# Side-chain edits in an antibody against a Prevotella protein

The target is a DUF600 family protein from Prevotella, possibly a single domain of it. Its site spans strands, helices and connecting loops, and the binder is an antibody Fv.

Target sequence: MTIDEIYEVIANGVVACLSTEVWDKAVLYVQGDNTYVETTGIYECKGKTFNLNTHNIDTEVSFALMELHEITTAENSNQWNRATFTIFHDGNFNMEFQWDQELADEINSLS

Starting design: VH: QVQLVQSGPEVKKPGTSMKISCKASGFNFSKYDMQWVRQARGQRLEWIGWIHHEFDETNYAQKFQERVTITRDMSTSTAYMELSSLRSEDTAVYYCAASILRITGFVYWGQGTLVTVSS VL: DIQMTQSPSSLSASVGDRVTITCRASQSVYIFLNWYQQKPGRAPKLLIYAASSLVSGVPSRFSGSGSGTDFTLTISSLQPEDFATYYCQQSFMVPFTFGQGTKLEIK

Folding the sequences together gives this model.
Amino acid sequence: MTIDEIYEVIANGVVACLSTEVWDKAVLYVQGDNTYVETTGIYECKGKTFNLNTHNIDTEVSFALMELHEITTAENSNQWNRATFTIFHDGNFNMEFQWDQELADEINSLS
Amino acid sequence: QVQLVQSGPEVKKPGTSMKISCKASGFNFSKYDMQWVRQARGQRLEWIGWIHHEFDETNYAQKFQERVTITRDMSTSTAYMELSSLRSEDTAVYYCAASILRITGFVYWGQGTLVTVSS
Amino acid sequence: DIQMTQSPSSLSASVGDRVTITCRASQSVYIFLNWYQQKPGRAPKLLIYAASSLVSGVPSRFSGSGSGTDFTLTISSLQPEDFATYYCQQSFMVPFTFGQGTKLEIK
Repeated sequence: MTIDEIYEVIANGVVACLSTEVWDKAVLYVQGDNTYVETTGIYECKGKTFNLNTHNIDTEVSFALMELHEITTAENSNQWNRATFTIFHDGNFNMEFQWDQELADEINSLS
Repeated sequence: QVQLVQSGPEVKKPGTSMKISCKASGFNFSKYDMQWVRQARGQRLEWIGWIHHEFDETNYAQKFQERVTITRDMSTSTAYMELSSLRSEDTAVYYCAASILRITGFVYWGQGTLVTVSS
Repeated sequence: DIQMTQSPSSLSASVGDRVTITCRASQSVYIFLNWYQQKPGRAPKLLIYAASSLVSGVPSRFSGSGSGTDFTLTISSLQPEDFATYYCQQSFMVPFTFGQGTKLEIK
């Protein structure tokens, strides 16, 4: 997929998790890499925050996120294990990537 | 040393509620999801639900949805599971467990709490 | 809900035997498959996560393989302390379901 196609899949998948047509923004929190992803989320409506149930999000979104990880970390030192996807009711969105060293350390300690 | 220490055994009458505590130590409680699982005598492990560390998001298995509440207290590093409208088939050992990611499974387990429901 | 089916339900074996336990998911769980050991009166213990990743401190005679719907736990040379019940569990989507267990008994 192209980057634009990946973001379209992610955006559509997040909106599909909303149980209401009245919302201002939705936020998807992503943890993972190119082999797995996990998500949680929230949405806001009129200054109040609600849970966005993403545990059964469309698997196409998970594959798009894993492909995004592969593309964005290829041959570069710009590693990430967390991402924050924000989408607004008007369709505008952004993505921020983060490295969480504590998460990396906890995973490494398991092995 | 990592520990999950659960509250002691309970004997309950049908129709009442029970609440089990699970106190965590030896790891960063704010970074782990807390899971609840039960096991009746001779039966498989049965997932009840969990509370996600970031926003206290909860999910419950369908069969418990109307009767279970999972909470936590960050100030005491303690998770709680309450089951209401108890029946004899709720007799089981109840476990808390901790996970950091879904892919890593349940890495730490409490010792278990026997709950017996009888009249 | 994703159904997890283990085979066999019980197994008798001798110390030193190679033991294989299988787990099948009713739909793909990719690599979100975990194996637990449980001894009587004890909490389960995580052995393997992500289908094949061995937990630190677990003996190297334990190994896991598979992806998608079909998974295997192998004990290469059975030891006296390995007699227990083994569970697979999918952690791909809620509810996080367990297999019915495989009881491994001494012959």

All structures and effects on binding here are computed estimates, not measurements. Numbering is sequential along each chain. Binder residues are marked heavy or light, and unmarked residues belong to the target. Each round edits the running best, initially the starting design.

## Round 1

Relative to the running best, heavy F55Y with light Y49D and V55L seems to strongly disfavor complex formation. No reliable pose emerges. Heavy F55 in CDR-H2 originally lies against Y29 and I42, while light V55 only grazes L110. Framework residue light Y49 covers L110 and hydrogen-bonds to S111, so placing a charge beside that leucine is a plausible liability.

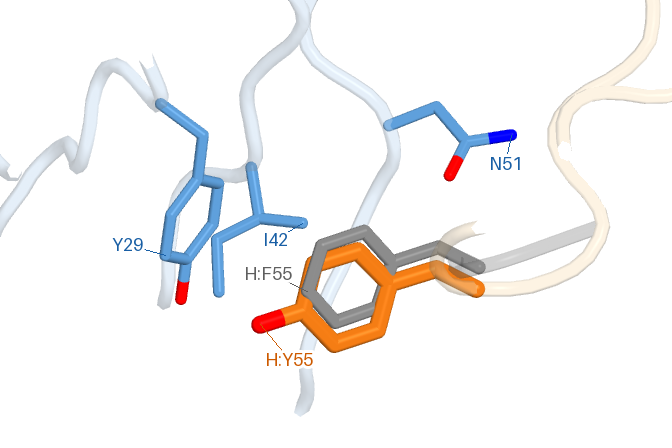
Heavy F55Y, overlaid on the earlier pose near Y29, I42 and N51, with the old side chain gray, the new orange and target residues blue. Each close-up shows one of several predicted models, with close polar atoms joined by dashes; some don't hold up in repeat predictions, and the text doesn't count them.

## Round 2

Heavy I103G with light I31L and L54Y has a strongly negative computed effect on binding. The variant cannot be placed with confidence. Both light positions had marginal contacts, whereas heavy I103 in CDR-H3 rested on Y36 and made a backbone hydrogen bond to E38. Glycine removes that side chain and may loosen the loop.

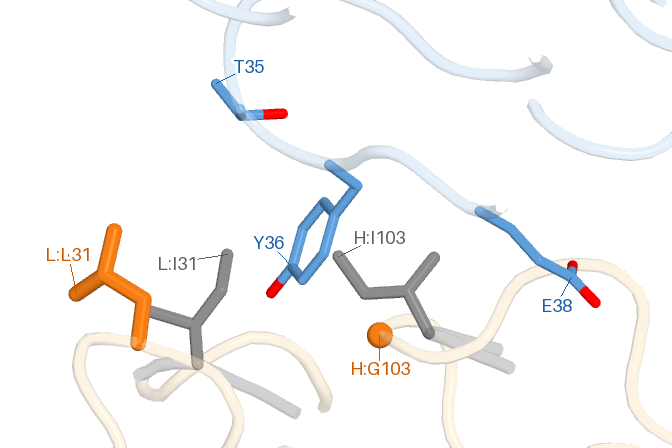
Heavy I103G and light I31L near T35, Y36 and E38.

## Round 3

Carrying heavy I103T with light Y30T and L54E, the binder is predicted to bind far worse. Its pose is again uncertain. Small, polar threonines may poorly replace heavy I103 against Y36 and the CDR-L1 ring of light Y30 against F63.

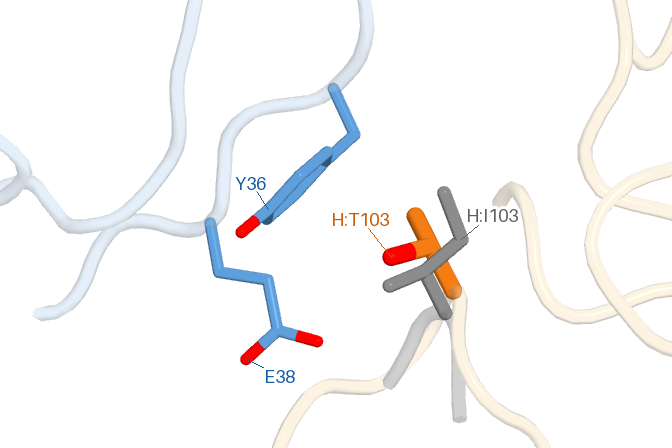
Heavy I103T beside Y36 and E38.

## Round 4

If the binder takes on heavy R102K, I103Y and V107L with light F92L, its engagement will likely be preserved. Heavy K102 retains the backbone bond to E38, while heavy Y103 loses its own but still covers Y36. Heavy L107 and light L92 keep their respective partners, L110 and T59. Similar chemistry appears sufficient here, and the running best stays.

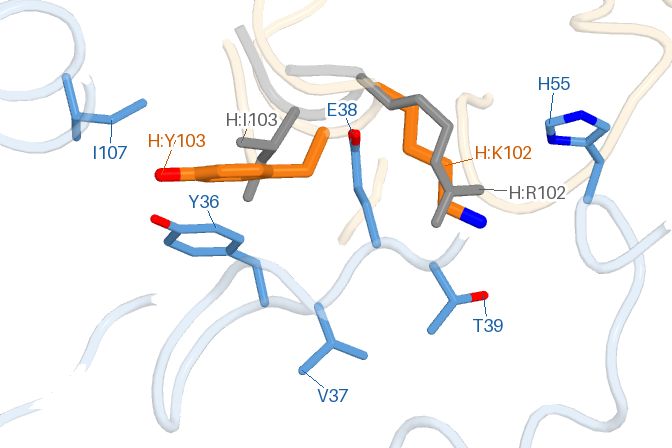
Heavy R102K and I103Y near Y36, V37, E38 and H55.

## Round 5

With heavy L101N, R102Y and V107W, all in CDR-H3, the predicted association deteriorates sharply. No dependable pose remains. Heavy L101 had nestled among Q31, Y36, E38, L103 and I107, a partly hydrophobic patch that probably suits asparagine poorly. The new rings could also crowd E38 and L110.

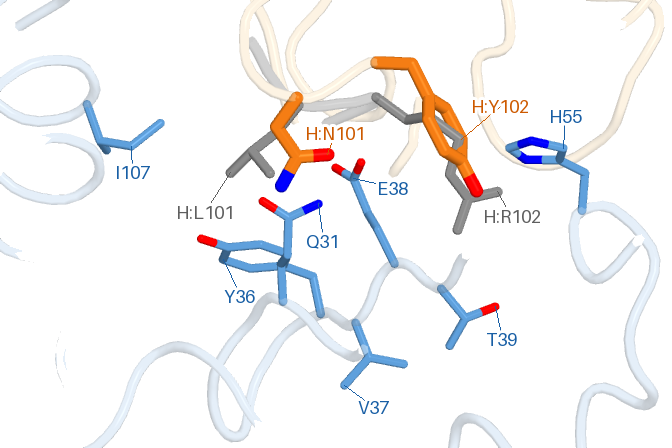
Heavy L101N and R102Y, overlaid on the earlier pose near Q31, Y36, E38 and I107.

## Round 6

Heavy K31R and I100Y with light F32Y seem to favor complex formation. In CDR-H1, heavy R31 keeps the salt bridge to D100 and adds one to E102, despite the nearby positive R82. The hydroxyl of light Y32 plausibly supplies its new bond to the V37 backbone, while heavy Y100 still contacts L103 and E106. Either polar gain could contribute, and all three edits carry forward.

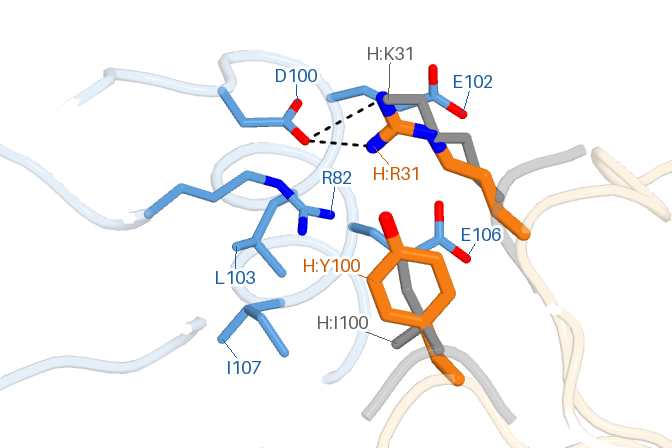
Heavy K31R and I100Y near R82, D100, E102, L103 and E106.

## Round 7

For heavy Y100F with light S52K and M93E, the computed outcome is negative for binding. Heavy F100 keeps its neighbors and reaches I107, but heavy R31 stops packing against E102. Light K52 makes no lasting contact. In CDR-L3, light E93 withdraws from N56 and adds negative charge near an acidic target, a possible cost.

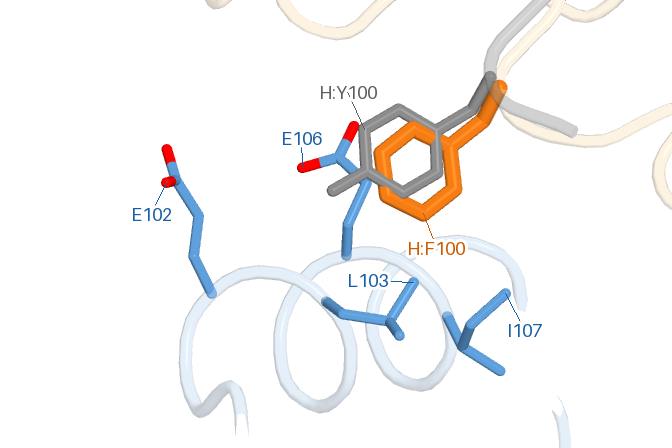
Heavy Y100F among E102, L103, E106 and I107.

## Round 8

Carrying heavy Y100I with light Y30H, S56G and M93S, the binder is expected to bind better. The restored isoleucine lies along the helix at E106, I107 and L110. The light edits shed contacts with T59, S111 and N56, although light H30 retains F63 and light G56 keeps its backbone bond to L110. Elsewhere, heavy E54 gains a hydrogen bond to T40 and a salt bridge to R82, which may outweigh those losses. This becomes the running best.

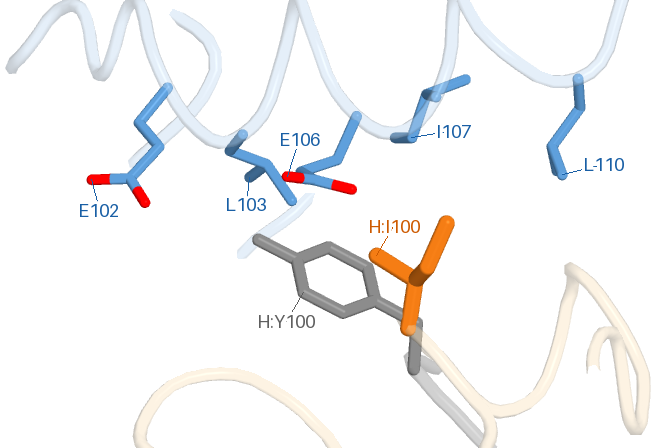
Heavy Y100I near L103, E106, I107 and L110.

## Round 9

If the binder takes on heavy Y32R, E57T and L101P, its engagement will likely be severely impaired. Heavy R32 turns a hydrogen bond with E106 into a salt bridge, and heavy position 57 remains peripheral. Heavy P101 keeps Y36 and reaches I107 but gives up Q31, E38 and L103. Proline probably fills this space badly and constrains the loop.

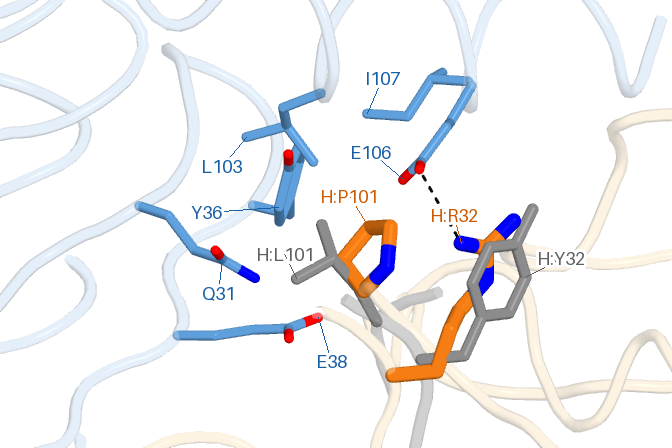
Heavy L101P and Y32R near Q31, Y36, E38, L103 and E106.

## Round 10

With heavy E57S, L101V and I103V and light G56Y, the association seems to deteriorate. Heavy V101 retains only Y36, and heavy V103 loses the backbone bond to E38. Light Y56 adds contact with S111, but the shorter valines may leave the center of the interface underfilled.

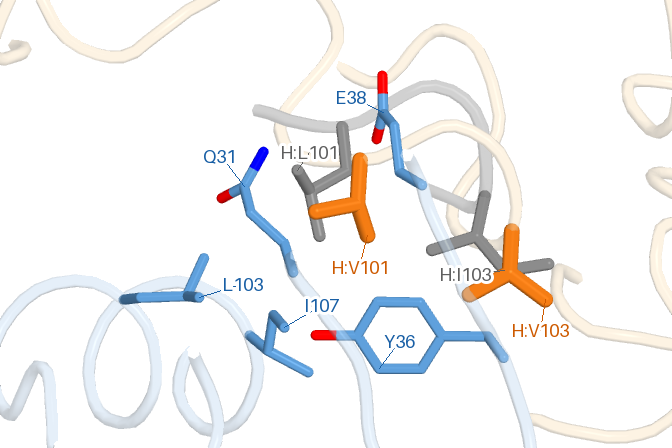
Heavy L101V and I103V near Q31, Y36, E38 and L103.

## Round 11

Relative to the running best, heavy E54M and R102V with light I31K seem to strongly disfavor complex formation. Heavy M54 in CDR-H2 rests on Y29 and T40 but forfeits the polar bonds to T40 and R82. Heavy V102 keeps its backbone bond to E38 without the salt bridge, and light K31 makes no stable contact. Losing both charge pairs may explain the decline.

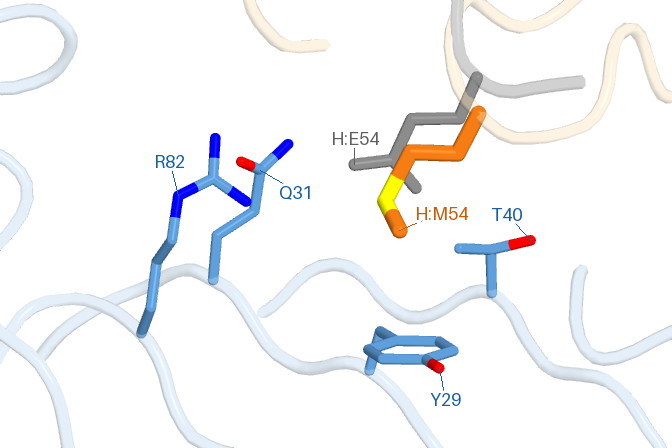
Heavy E54M near Y29, Q31, T40 and R82.

## Round 12

Heavy R102K and I103L with light G56Y leave computed binding about level. The backbone bonds to E38 and L110 persist, heavy L103 still covers Y36, and light Y56 reaches S111. The salt bridge from heavy position 102 to E38 disappears, suggesting that it is dispensable. None of these edits is retained.

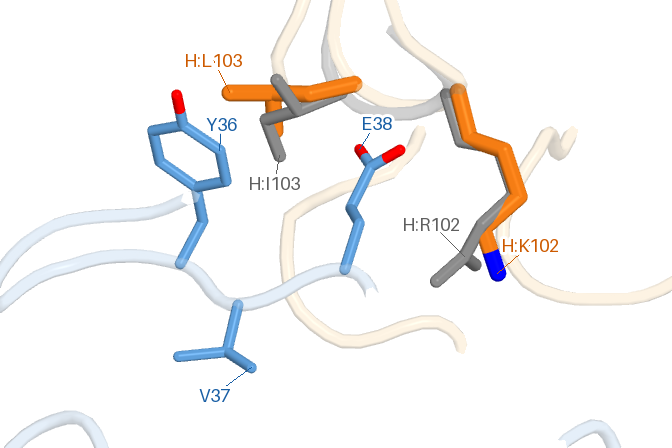
Heavy R102K and I103L beside Y36, V37 and E38.

## Round 13

Carrying heavy F55R, I100M and L101I with light V94P, the binder is predicted to bind worse. Heavy R55 keeps I42 but leaves Y29, and heavy M100 shifts from I107 and L110 toward E102 and L103. Heavy I101 and light P94 keep their partners, while heavy E54 loses its bond to T40. Reduced hydrophobic coverage may contribute, though no edit is isolated.

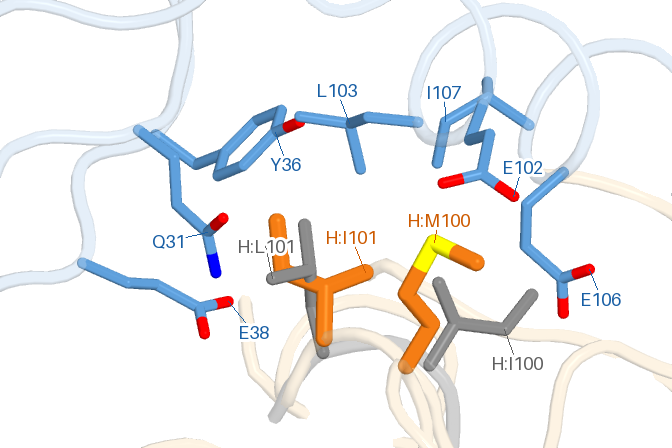
Heavy L101I and I100M near Q31, Y36, E38, L103 and E106.

## Round 14

If the binder takes on heavy D33S with light S53N and F92W, its engagement will likely be enhanced. The larger ring of light W92 reaches T59, which the phenylalanine had ceased to contact. Neither other position touches the target steadily, but removing heavy D33 may ease repulsion from E38. That glutamate now hydrogen-bonds to heavy H52 in place of heavy I103 and light Y32. The three edits carry forward.

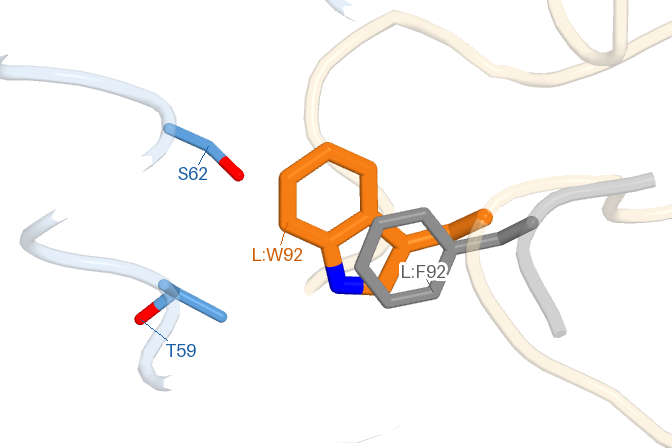
Light F92W beside T59 and S62.

## Round 15

With heavy R31K, I100F and V107L, the association seems to deteriorate greatly. Heavy K31 loses the salt bridges to D100 and E102, and heavy F100 trades I107 and L110 for L103. Heavy L107 still meets L110 and was tolerated in round 4, so the other two edits are likelier causes.

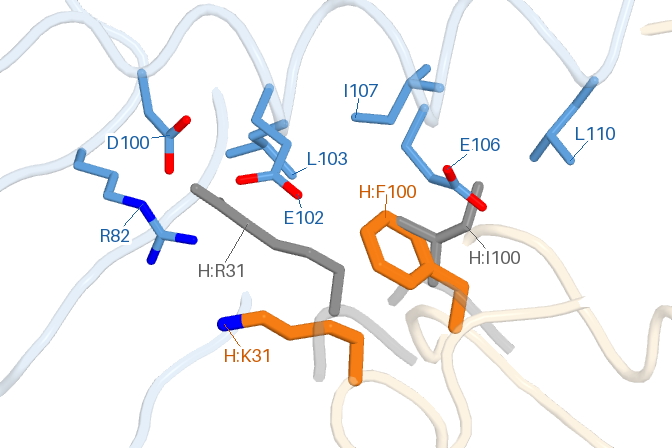
Heavy I100F and R31K near D100, E102, L103, E106 and L110.

## Round 16

Heavy Y32T and V107N with light I31L seem to strongly disfavor complex formation. Heavy T32 is apparently too short to replace the tyrosine's packing and hydrogen bond at E106. Heavy N107 still touches L110, but sets a polar amide against a hydrocarbon side chain. Light L31 remains at the margin near T35.

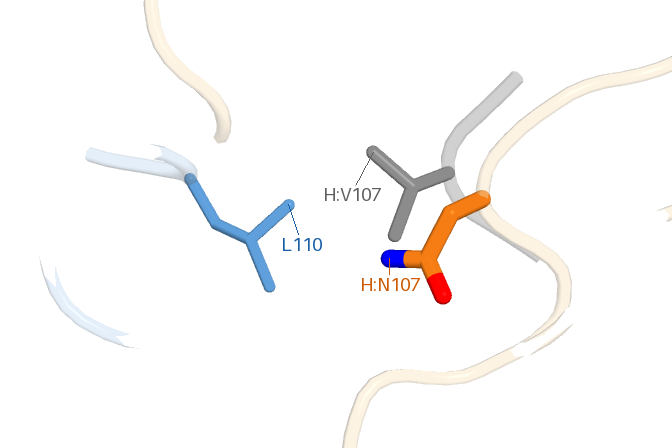
Heavy V107N beside L110.

## Round 17

For heavy F55R with light L54M and S93F, the computed outcome is positive for binding. Heavy R55 leaves I42 but keeps Y29 and hydrogen-bonds to T40, a different arrangement from that in round 13. Light F93 adds packing on T59, while light M54 stays peripheral. Heavy W50 and E57 also engage H55, and these gains together may offset the lost salt bridge between heavy R102 and E38. This becomes the running best.

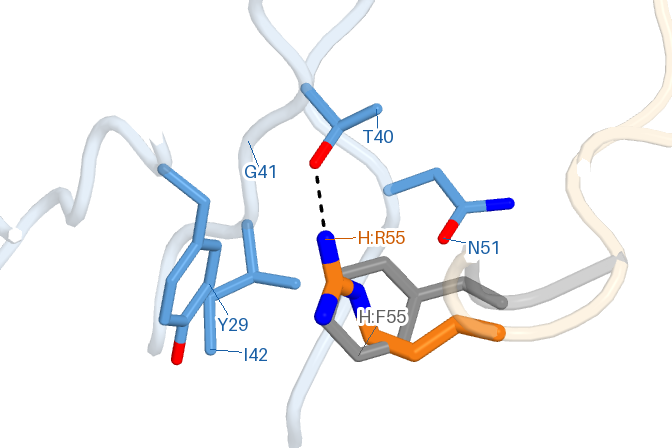
Heavy F55R near Y29, T40, I42 and N51.

## Round 18

Carrying heavy E54R and I103L with light G56S, the binder is expected to bind worse. Heavy R54 puts a positive charge beside R82, replacing a salt bridge with probable repulsion. Heavy L103 regains the backbone bond to E38 and light S56 touches S111. Both residues appear in earlier well-behaved designs, making the charge reversal the likeliest cause.

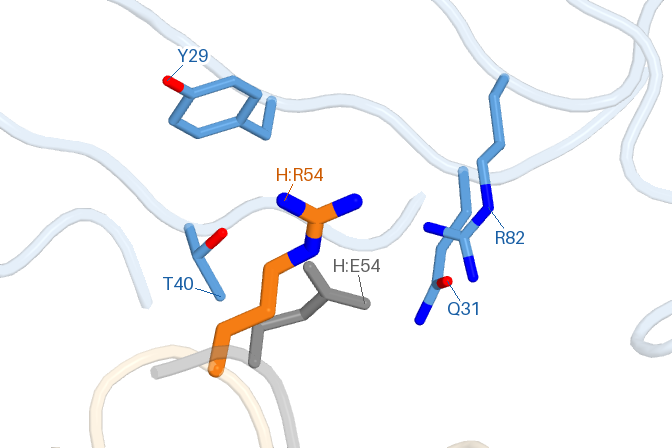
Heavy E54R near Y29, Q31, T40 and R82.

## What the target wants from a binder

The overall best is the round 17 design, with a confidently modeled interface and far better predicted binding than the start. It carries heavy K31R, D33S and F55R, and light Y30H, F32Y, S53N, L54M, S56G, F92W and M93F.

Final design: VH: QVQLVQSGPEVKKPGTSMKISCKASGFNFSRYSMQWVRQARGQRLEWIGWIHHERDETNYAQKFQERVTITRDMSTSTAYMELSSLRSEDTAVYYCAASILRITGFVYWGQGTLVTVSS VL: DIQMTQSPSSLSASVGDRVTITCRASQSVHIYLNWYQQKPGRAPKLLIYAASNMVGGVPSRFSGSGSGTDFTLTISSLQPEDFATYYCQQSWFVPFTFGQGTKLEIK

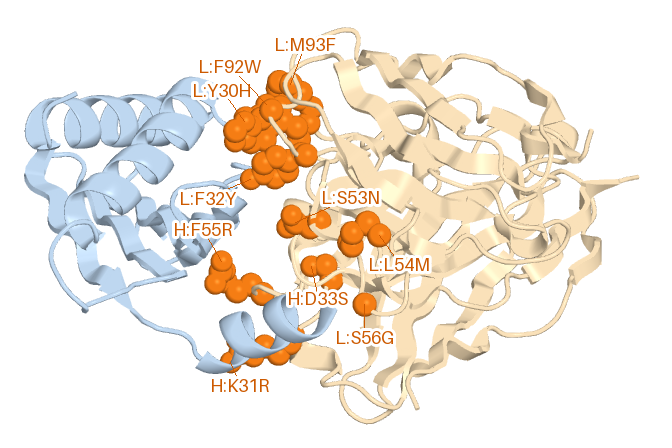
The final complex, with the target pale blue, the binder pale orange and side chains that differ from the start as orange spheres.

Because edits came in groups, individual preferences remain inferences. The predictions favor a hydrophobic CDR-H3, with isoleucine at heavy 100 along the E106–L110 helix, leucine at heavy 101 among Q31, Y36, E38 and L103, a sizable side chain at heavy 103 on Y36, and an aliphatic one at heavy 107 on L110. At heavy 102, arginine and lysine both support the backbone bond to E38.

Around this core, they favor heavy R31 facing D100 and E102, heavy Y32 on E106, heavy E54 opposite R82, and heavy R55 reaching T40. Aromatic residues suit the light chain: light Y32 bonds to the V37 backbone, light Y49 covers L110, light W92 spans T59, S62, F63 and M66, and light F93 adds to the cover of T59.

The predictions argue against shortening heavy 32, 101 or 103, putting polar residues on the hydrophobic contacts at Y36 and L110, and removing or reversing the negative charge that faces R82.